The binder, a nanobody, covers a patch of strands, loops and a short helix on a DUF3850 domain-containing protein from Bacillota. All structures here are models, and every effect on binding is computed from them rather than measured.

Target sequence: MISVKGDDFKMAEHTRHKLKIKEDFANAIITGDKNFEIRKNDRGFQRGDLIEFVVVDDKGVAHHHEIDEYIYKINYVMNGYGLKNGYVVFGIEDVFK

Starting nanobody: QVQLQESGGGLVQPGGSLRLSCAASGRTDNARFVSWFRQAPGKEREFVATANWKTGRAFYADSVQGRFTVSRDNAKNTVYLQMNSLKPEDTAVYYCAITVKSKYEYAKEYWGQGTQVTVSS

In silico complex, binder last:
């Protein structure tokens, strides 16, 4: 049973988001070429939140990937500047460094 | 399919140390991360530490950095939280959680029931 009580005991500082990602984007994150995500802000992404990625194929089936070993922290969030309403871009950094 | 039980909590004076244990039973061969959280009465749950299950690399909340260390016993499915230089503000129920990867769900989490740590004179 999840030990954190729902409405009475919310996380104070961080939400840990579990996000699906395609393999080529995950590869770019691992190499360091990509350090951001563009997402519909349906989860309330905030600076300080944590990200765990799950690589999925075109059918949405999860696969093993090196990124399974990483957790990222959101270090910057912005909207506007040509982004569709309701979308954000956020920067990420490896919490294990 | 994974059950977690914390132990090792207790009453300790400021500046003291405690080591918490998180014993895992069931299937842990697909474990990705193990985390420690804490919750004081009337407060929201607070992140404490996370370690990669396989490599042991860990990161910590700023409030505990340098004082707390996560480790795992390779021969036992047990994770430890070594808490040094304890302060009254560390008083809380401490929970461990494990994130597993399975053929059905990549981000499933299992939680223990908690162990009380009280730091006071």
């Amino acid at each position: 049973m999840i030990s954190v009580k729902g409405d009475d005991f919310k996380m104070a500082e961080h939400t840990r988001h579990k996000l699906k990602i395609k393999e080529d984007f995950a590869n770019a994150i691992i190499t360091g070429d990509k350090n951001f995500e563009i997402r519909k802000n349906d989860r309330g992404f905030q600076r300080g939140d944590l990200i765990e990625f799950v690589v999925v194929d075109d059918k949405g089936v999860a696969h093993h990937h090196e990124i399974d070993e990483y957790i990222y922290k959101i270090n910057y969030v912005m909207n506007g500047y040509g982004l569709k309403n309701g979308y954000v871009v956020f920067g990420i950094e490896d919490v294990f460094k | 399919q994974v059950q977690l039980q914390e132990s090792g909590g207790g009453l300790v004076q400021p500046g003291g140390s405690l080591r918490l244990s998180c014993a895992a039973s069931g299937r842990t061969d697909n474990a990705r991360f193990v985390s420690w959280f804490r919750q004081a009465p009337g407060k929201e749950r607070e992140f404490v530490a996370t370690a990669n299950w396989k490599t042991g690399r860990a990161f910590y909340a700023d409030s505990v950095q340098g004082r707390f260390t996560v480790s795992r016993d390779n021969a036992k499915n047990t994770v430890y939280l070594q808490m040094n230089s304890l302060k009254p503000e560390d008083t809380a129920v401490y929970y461990c959680a494990i994130t597993v990867k399975s053929k059905y769900e990549y981000a499933k989490e299992y939680w223990g029931q908690g162990t009380q740590v009280t730091v006071s004179s």

Numbering runs sequentially along each chain. Mutations are always in the binder, and each mutant is built on and compared with the best design so far, initially the starting nanobody.

T50H+N52D seems to diminish predicted affinity. It puts a ring and a negative charge into CDR2, but neither this mutant nor the starting design docks convincingly, so no contact can explain the loss.

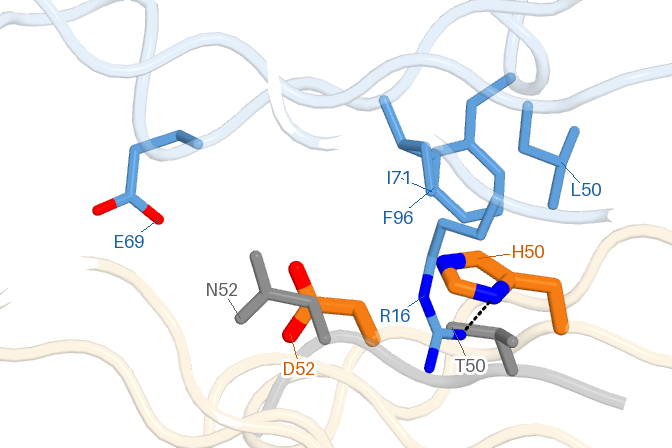
T50H+N52D near target R16, E69 and F96, with old side chains in gray, new ones in orange and target residues in blue. Dashes in these pictures mark polar contacts in a single prediction; only those that persist from model to model count as bonds in the text.

Checked in silico, S35T+Y106F looks like a wash. Adding a methyl group in CDR1 and removing a hydroxyl in CDR3 leaves the pose unresolved, and neither change is kept.

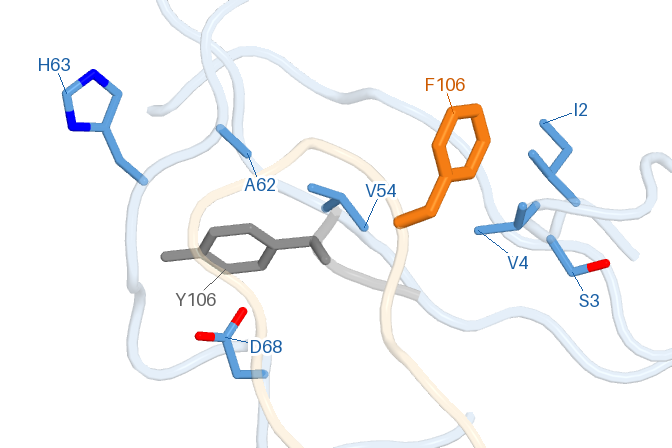
Y106F with target V54, A62 and H63.

Should S35I+F59L be adopted, the target is predicted to be held more weakly. CDR1 gains a hydrophobic side chain and CDR2 loses a ring, still without a reliable pose to interpret.

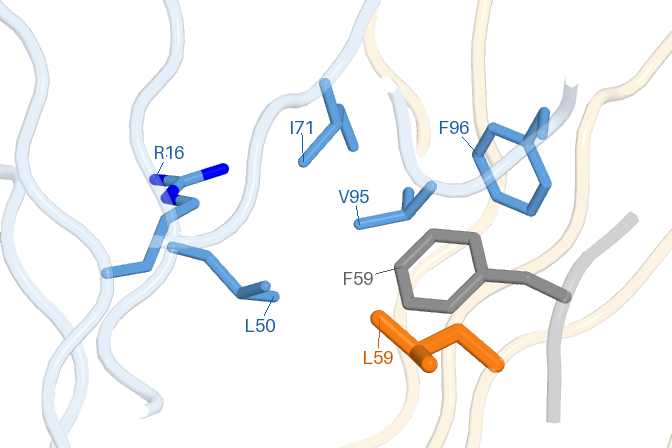
F59L with target L50, I71, V95 and F96.

T99E+E105D seems to enhance modelled affinity greatly, and a defined pose appears. In CDR3, E99 forms a salt bridge with target R16, despite lying near the like charge of target E52, while D105 makes no lasting contact. The bridge is a plausible anchor, though the mutations are not separated here. This becomes the best design so far.

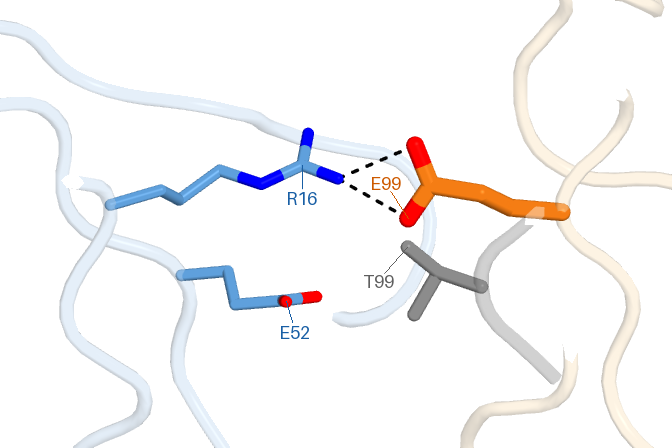
T99E with target R16 and E52.

R57W looks like a major downgrade in silico. In CDR2, R57 lies against target F96 and K97 and hydrogen bonds to the F96 backbone. Tryptophan keeps only the packing on F96, and the pose moves. Arginine's long, flexible reach to the backbone probably suits this spot better than a rigid ring.

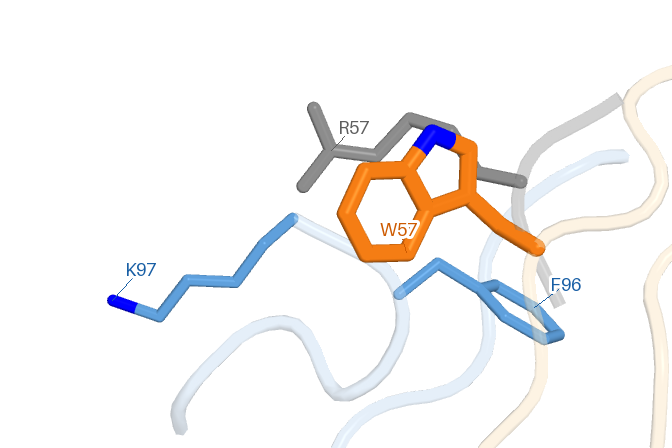
R57W with target F96 and K97.

With A58T+K101L, the model expects a weaker hold. Position 58 in CDR2 only grazes the target with either side chain. In CDR3, leucine gives up the lysine's salt bridge to target E69, stays against H64 and adds V54. The binder shifts, and its E99 loses the bridge to target R16. Either mutation could be responsible.

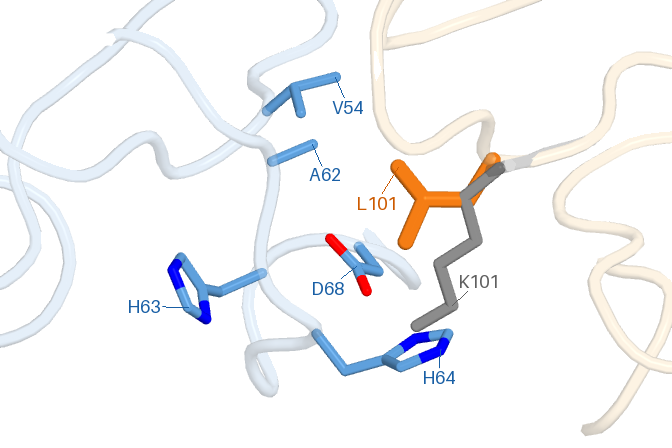
K101L with target V54, H63 and H64, the old binder overlaid on the new pose.

A58T alone seems to diminish predicted affinity sharply. Alanine brushes target V95 and F96, threonine only F96. The pose shifts and binder R57 leaves target K97, so the branched side chain may disturb how CDR2 sits. Since the double mutant loses less, K101L appears to soften the damage.

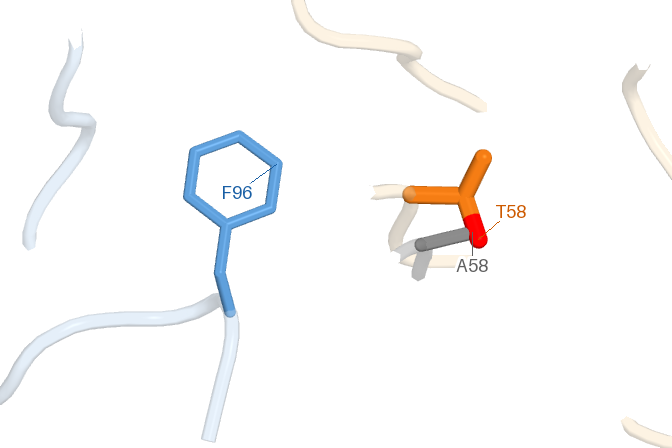
A58T with target F96.

Checked computationally, A51P looks like a steep downgrade. Both residues merely skim target F96, but binder R57 comes off F96, binder F59 comes off target I71, and the bridge to target R16 breaks. Proline restricts the backbone and removes an amide hydrogen, which may misplace its CDR2 neighbors.

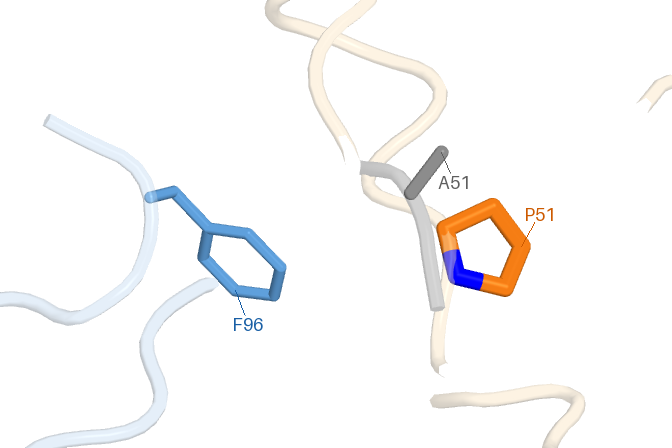
A51P with target F96.

Should N52D+E99F be adopted, the predicted hold will be far weaker, with no reliable pose left. Binder N52 hydrogen bonds to the backbone of target E69 and rests on F96; aspartate cannot donate such a bond and brings negative charge toward an acidic helix. Phenylalanine at 99 cannot form a salt bridge with target R16. Either loss could matter.

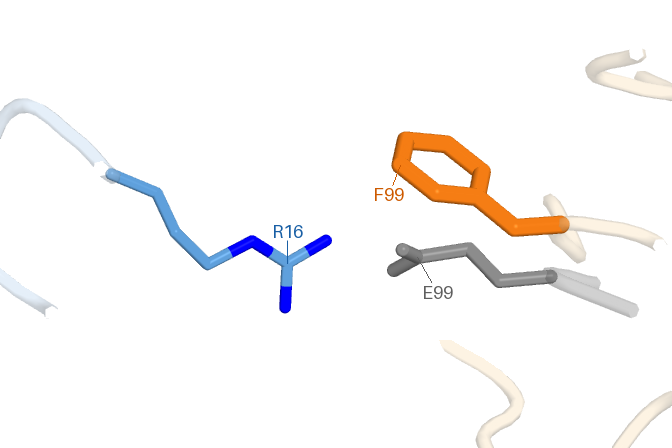
E99F with target R16, the mutant overlaid on the earlier pose.

F59L seems to cut computed affinity drastically. The CDR2 phenylalanine sits in a hydrophobic cluster of target L50, I71, V95 and F96, and with leucine the model no longer settles on a pose. Being hydrophobic is apparently not enough here, and shape may matter too.

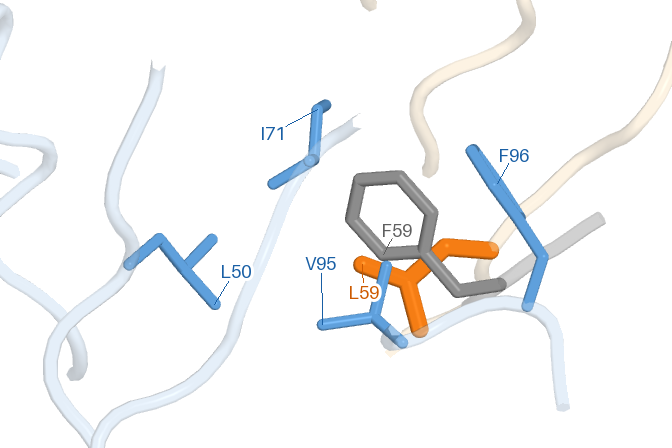
F59L with target L50, I71, V95 and F96.

In silico, F33M+Y106L looks like a large downgrade. F33 in CDR1 lies across target E69, Y70, I71 and F96, while Y106 in CDR3 covers target A62, H63 and H64. Replacing both flat rings with nonaromatic chains leaves the pose undefined, though the cost cannot be divided between them.

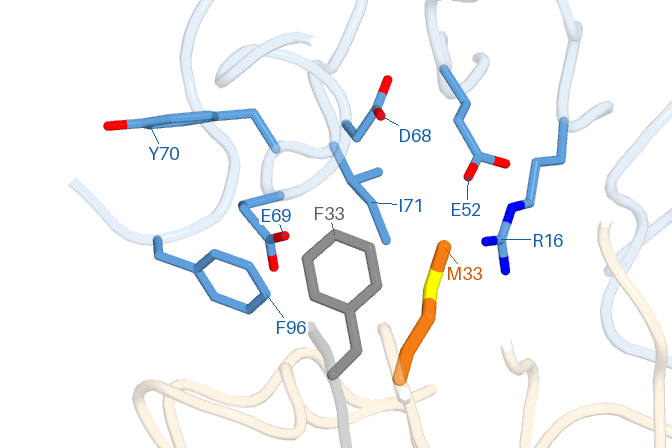
F33M with target E69, Y70, I71 and F96.

Should N52S+K101L be adopted, the target is expected to be held more tightly. The smaller serine leaves target F96 and hydrogen bonds to E69 itself instead of its backbone. Leucine again trades the E69 salt bridge for nonpolar packing on target V54 and H64. In the shifted pose, binder N30 hydrogen bonds to target H64 and binder R32 to the target F53 backbone, although R32 loses its bridge to target E52. The pair is carried forward as the best design so far.

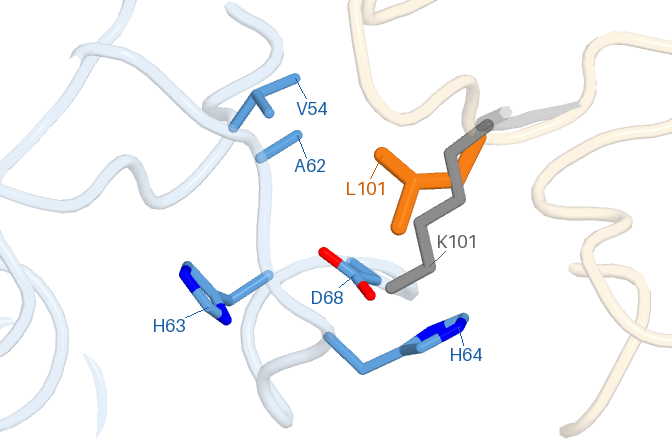
K101L with target V54, H63 and H64, the old binder overlaid on the new pose.

E99T seems to diminish modelled affinity. In the current pose, E99 pairs with target K18 rather than R16. The short, neutral threonine only grazes target E52, and binder N30 also loses target H64. This isolated reversion suggests that the salt bridge outweighs the repulsion from E52.

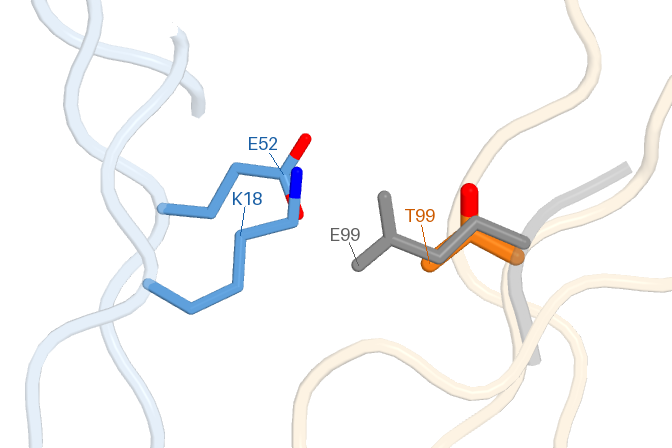
E99T with target K18 and E52.

Checked in silico, S52N+E99T looks like a severe downgrade. Asparagine returns to the target E69 backbone and F96, T99 has no stable partner, and the pose shifts. Binder K54 swaps its backbone hydrogen bond to target E69 for a salt bridge. The drop exceeds that of E99T alone, suggesting that serine fits position 52 better in this background.

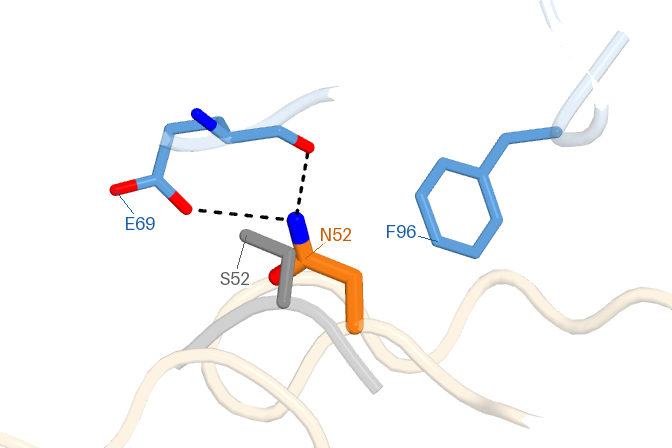
S52N with target E69 and F96.

With F33R+K103H, the predicted hold is much weaker. Arginine gains a salt bridge to target E52 and a hydrogen bond to the D68 backbone, but of the ring's broad packing it keeps only I71. In CDR3, histidine stays on target V61, while the backbone hydrogen bond from position 103 to target A62 disappears. The binder moves, and the new charge pairs apparently cannot repay these combined losses.

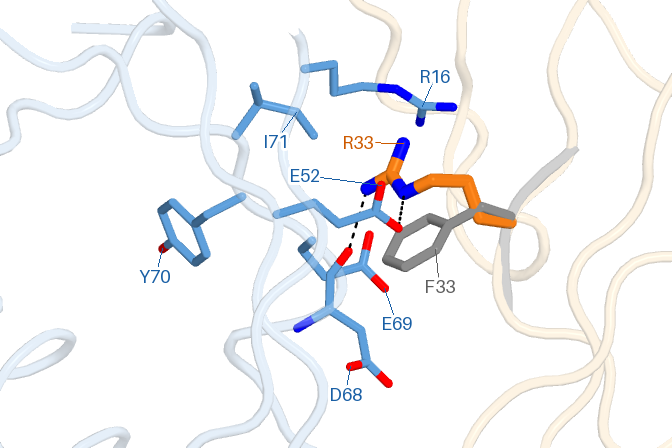
F33R with target E52, D68 and I71, the old binder overlaid on the new pose.

Y104H+Y106Q seems to lower computed affinity. In CDR3, Y104 lightly touches target V61, and Y106 now rests on target K20 and V54. Neither smaller, polar replacement keeps a steady contact. Y106 has more packing to lose, but the mutations are not tested separately.

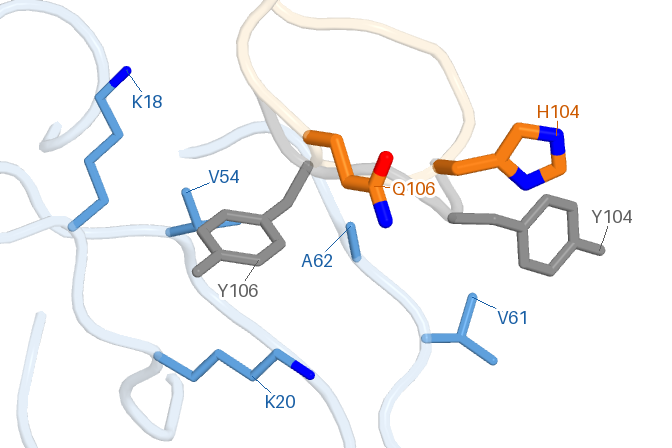
Y104H+Y106Q with target K20, V54 and V61.

Checked in silico, F59I looks like an upgrade. Isoleucine keeps target V95 and F96 while giving up L50 and I71, and binder R32 gains salt bridges to target E52 and D68. The compact, branched side chain may let CDR1 settle against those acids. Local contacts do not explain why it fares better than leucine, which was tried in earlier backgrounds. The mutation is kept.

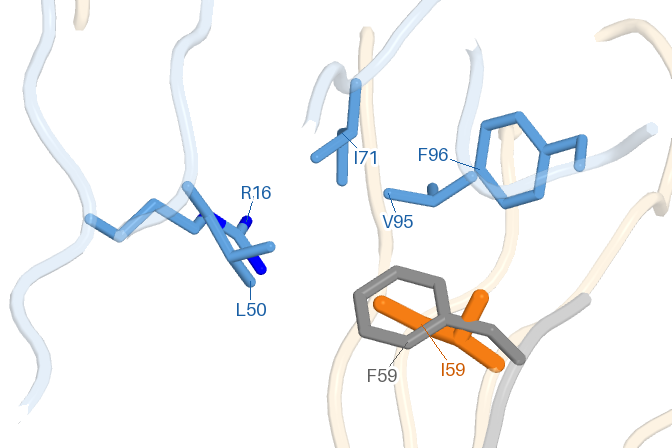
F59I with target L50, I71, V95 and F96.

The best design overall carries N52S+F59I+T99E+K101L+E105D. It has a confidently modelled interface and is predicted to bind far better than the starting nanobody.

Final nanobody: QVQLQESGGGLVQPGGSLRLSCAASGRTDNARFVSWFRQAPGKEREFVATASWKTGRAIYADSVQGRFTVSRDNAKNTVYLQMNSLKPEDTAVYYCAIEVLSKYDYAKEYWGQGTQVTVSS

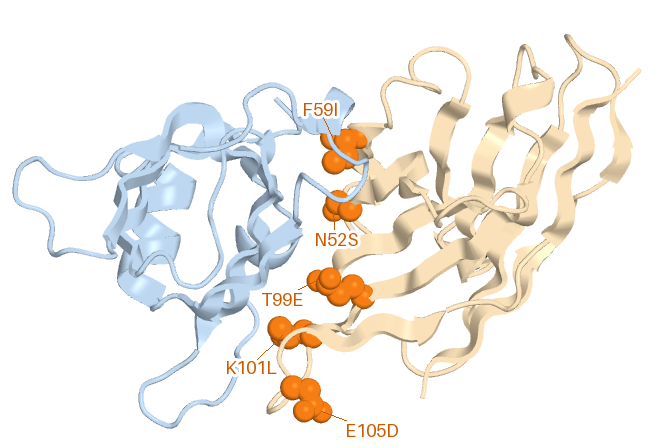
The whole final complex, with the target in pale blue, the binder in pale orange and side chains that differ from the start as orange spheres.

The predictions favor a binder that matches the target's charges while covering its nonpolar surfaces. Glutamate at binder position 99 pairs with target K18, which binder E109 also reaches. Binder R32 meets target E52 and D68, and a small hydrogen-bonding serine at 52 suits target E69. Around target F96, the models prefer arginine at 57, which also bridges to target D94, and isoleucine at 59. They retain aromatic rings at 33, over target E69 to I71, and at 106, over target K20, V54 and V56. Leucine at 101 packs on target H64, and the backbone at 103 pairs with target A62. Support for 33, 101, 103 and 106 comes from contacts and combined mutations only.

The models disfavor proline at 51, threonine at 58, tryptophan at 57, leucine at 59 and removing the charge at 99. Mutants that put aspartate at 52 or strip the rings from 33 or 106 also fare worse. Even CDR2 residues that scarcely meet the target call for care, since changing them can displace contacts elsewhere.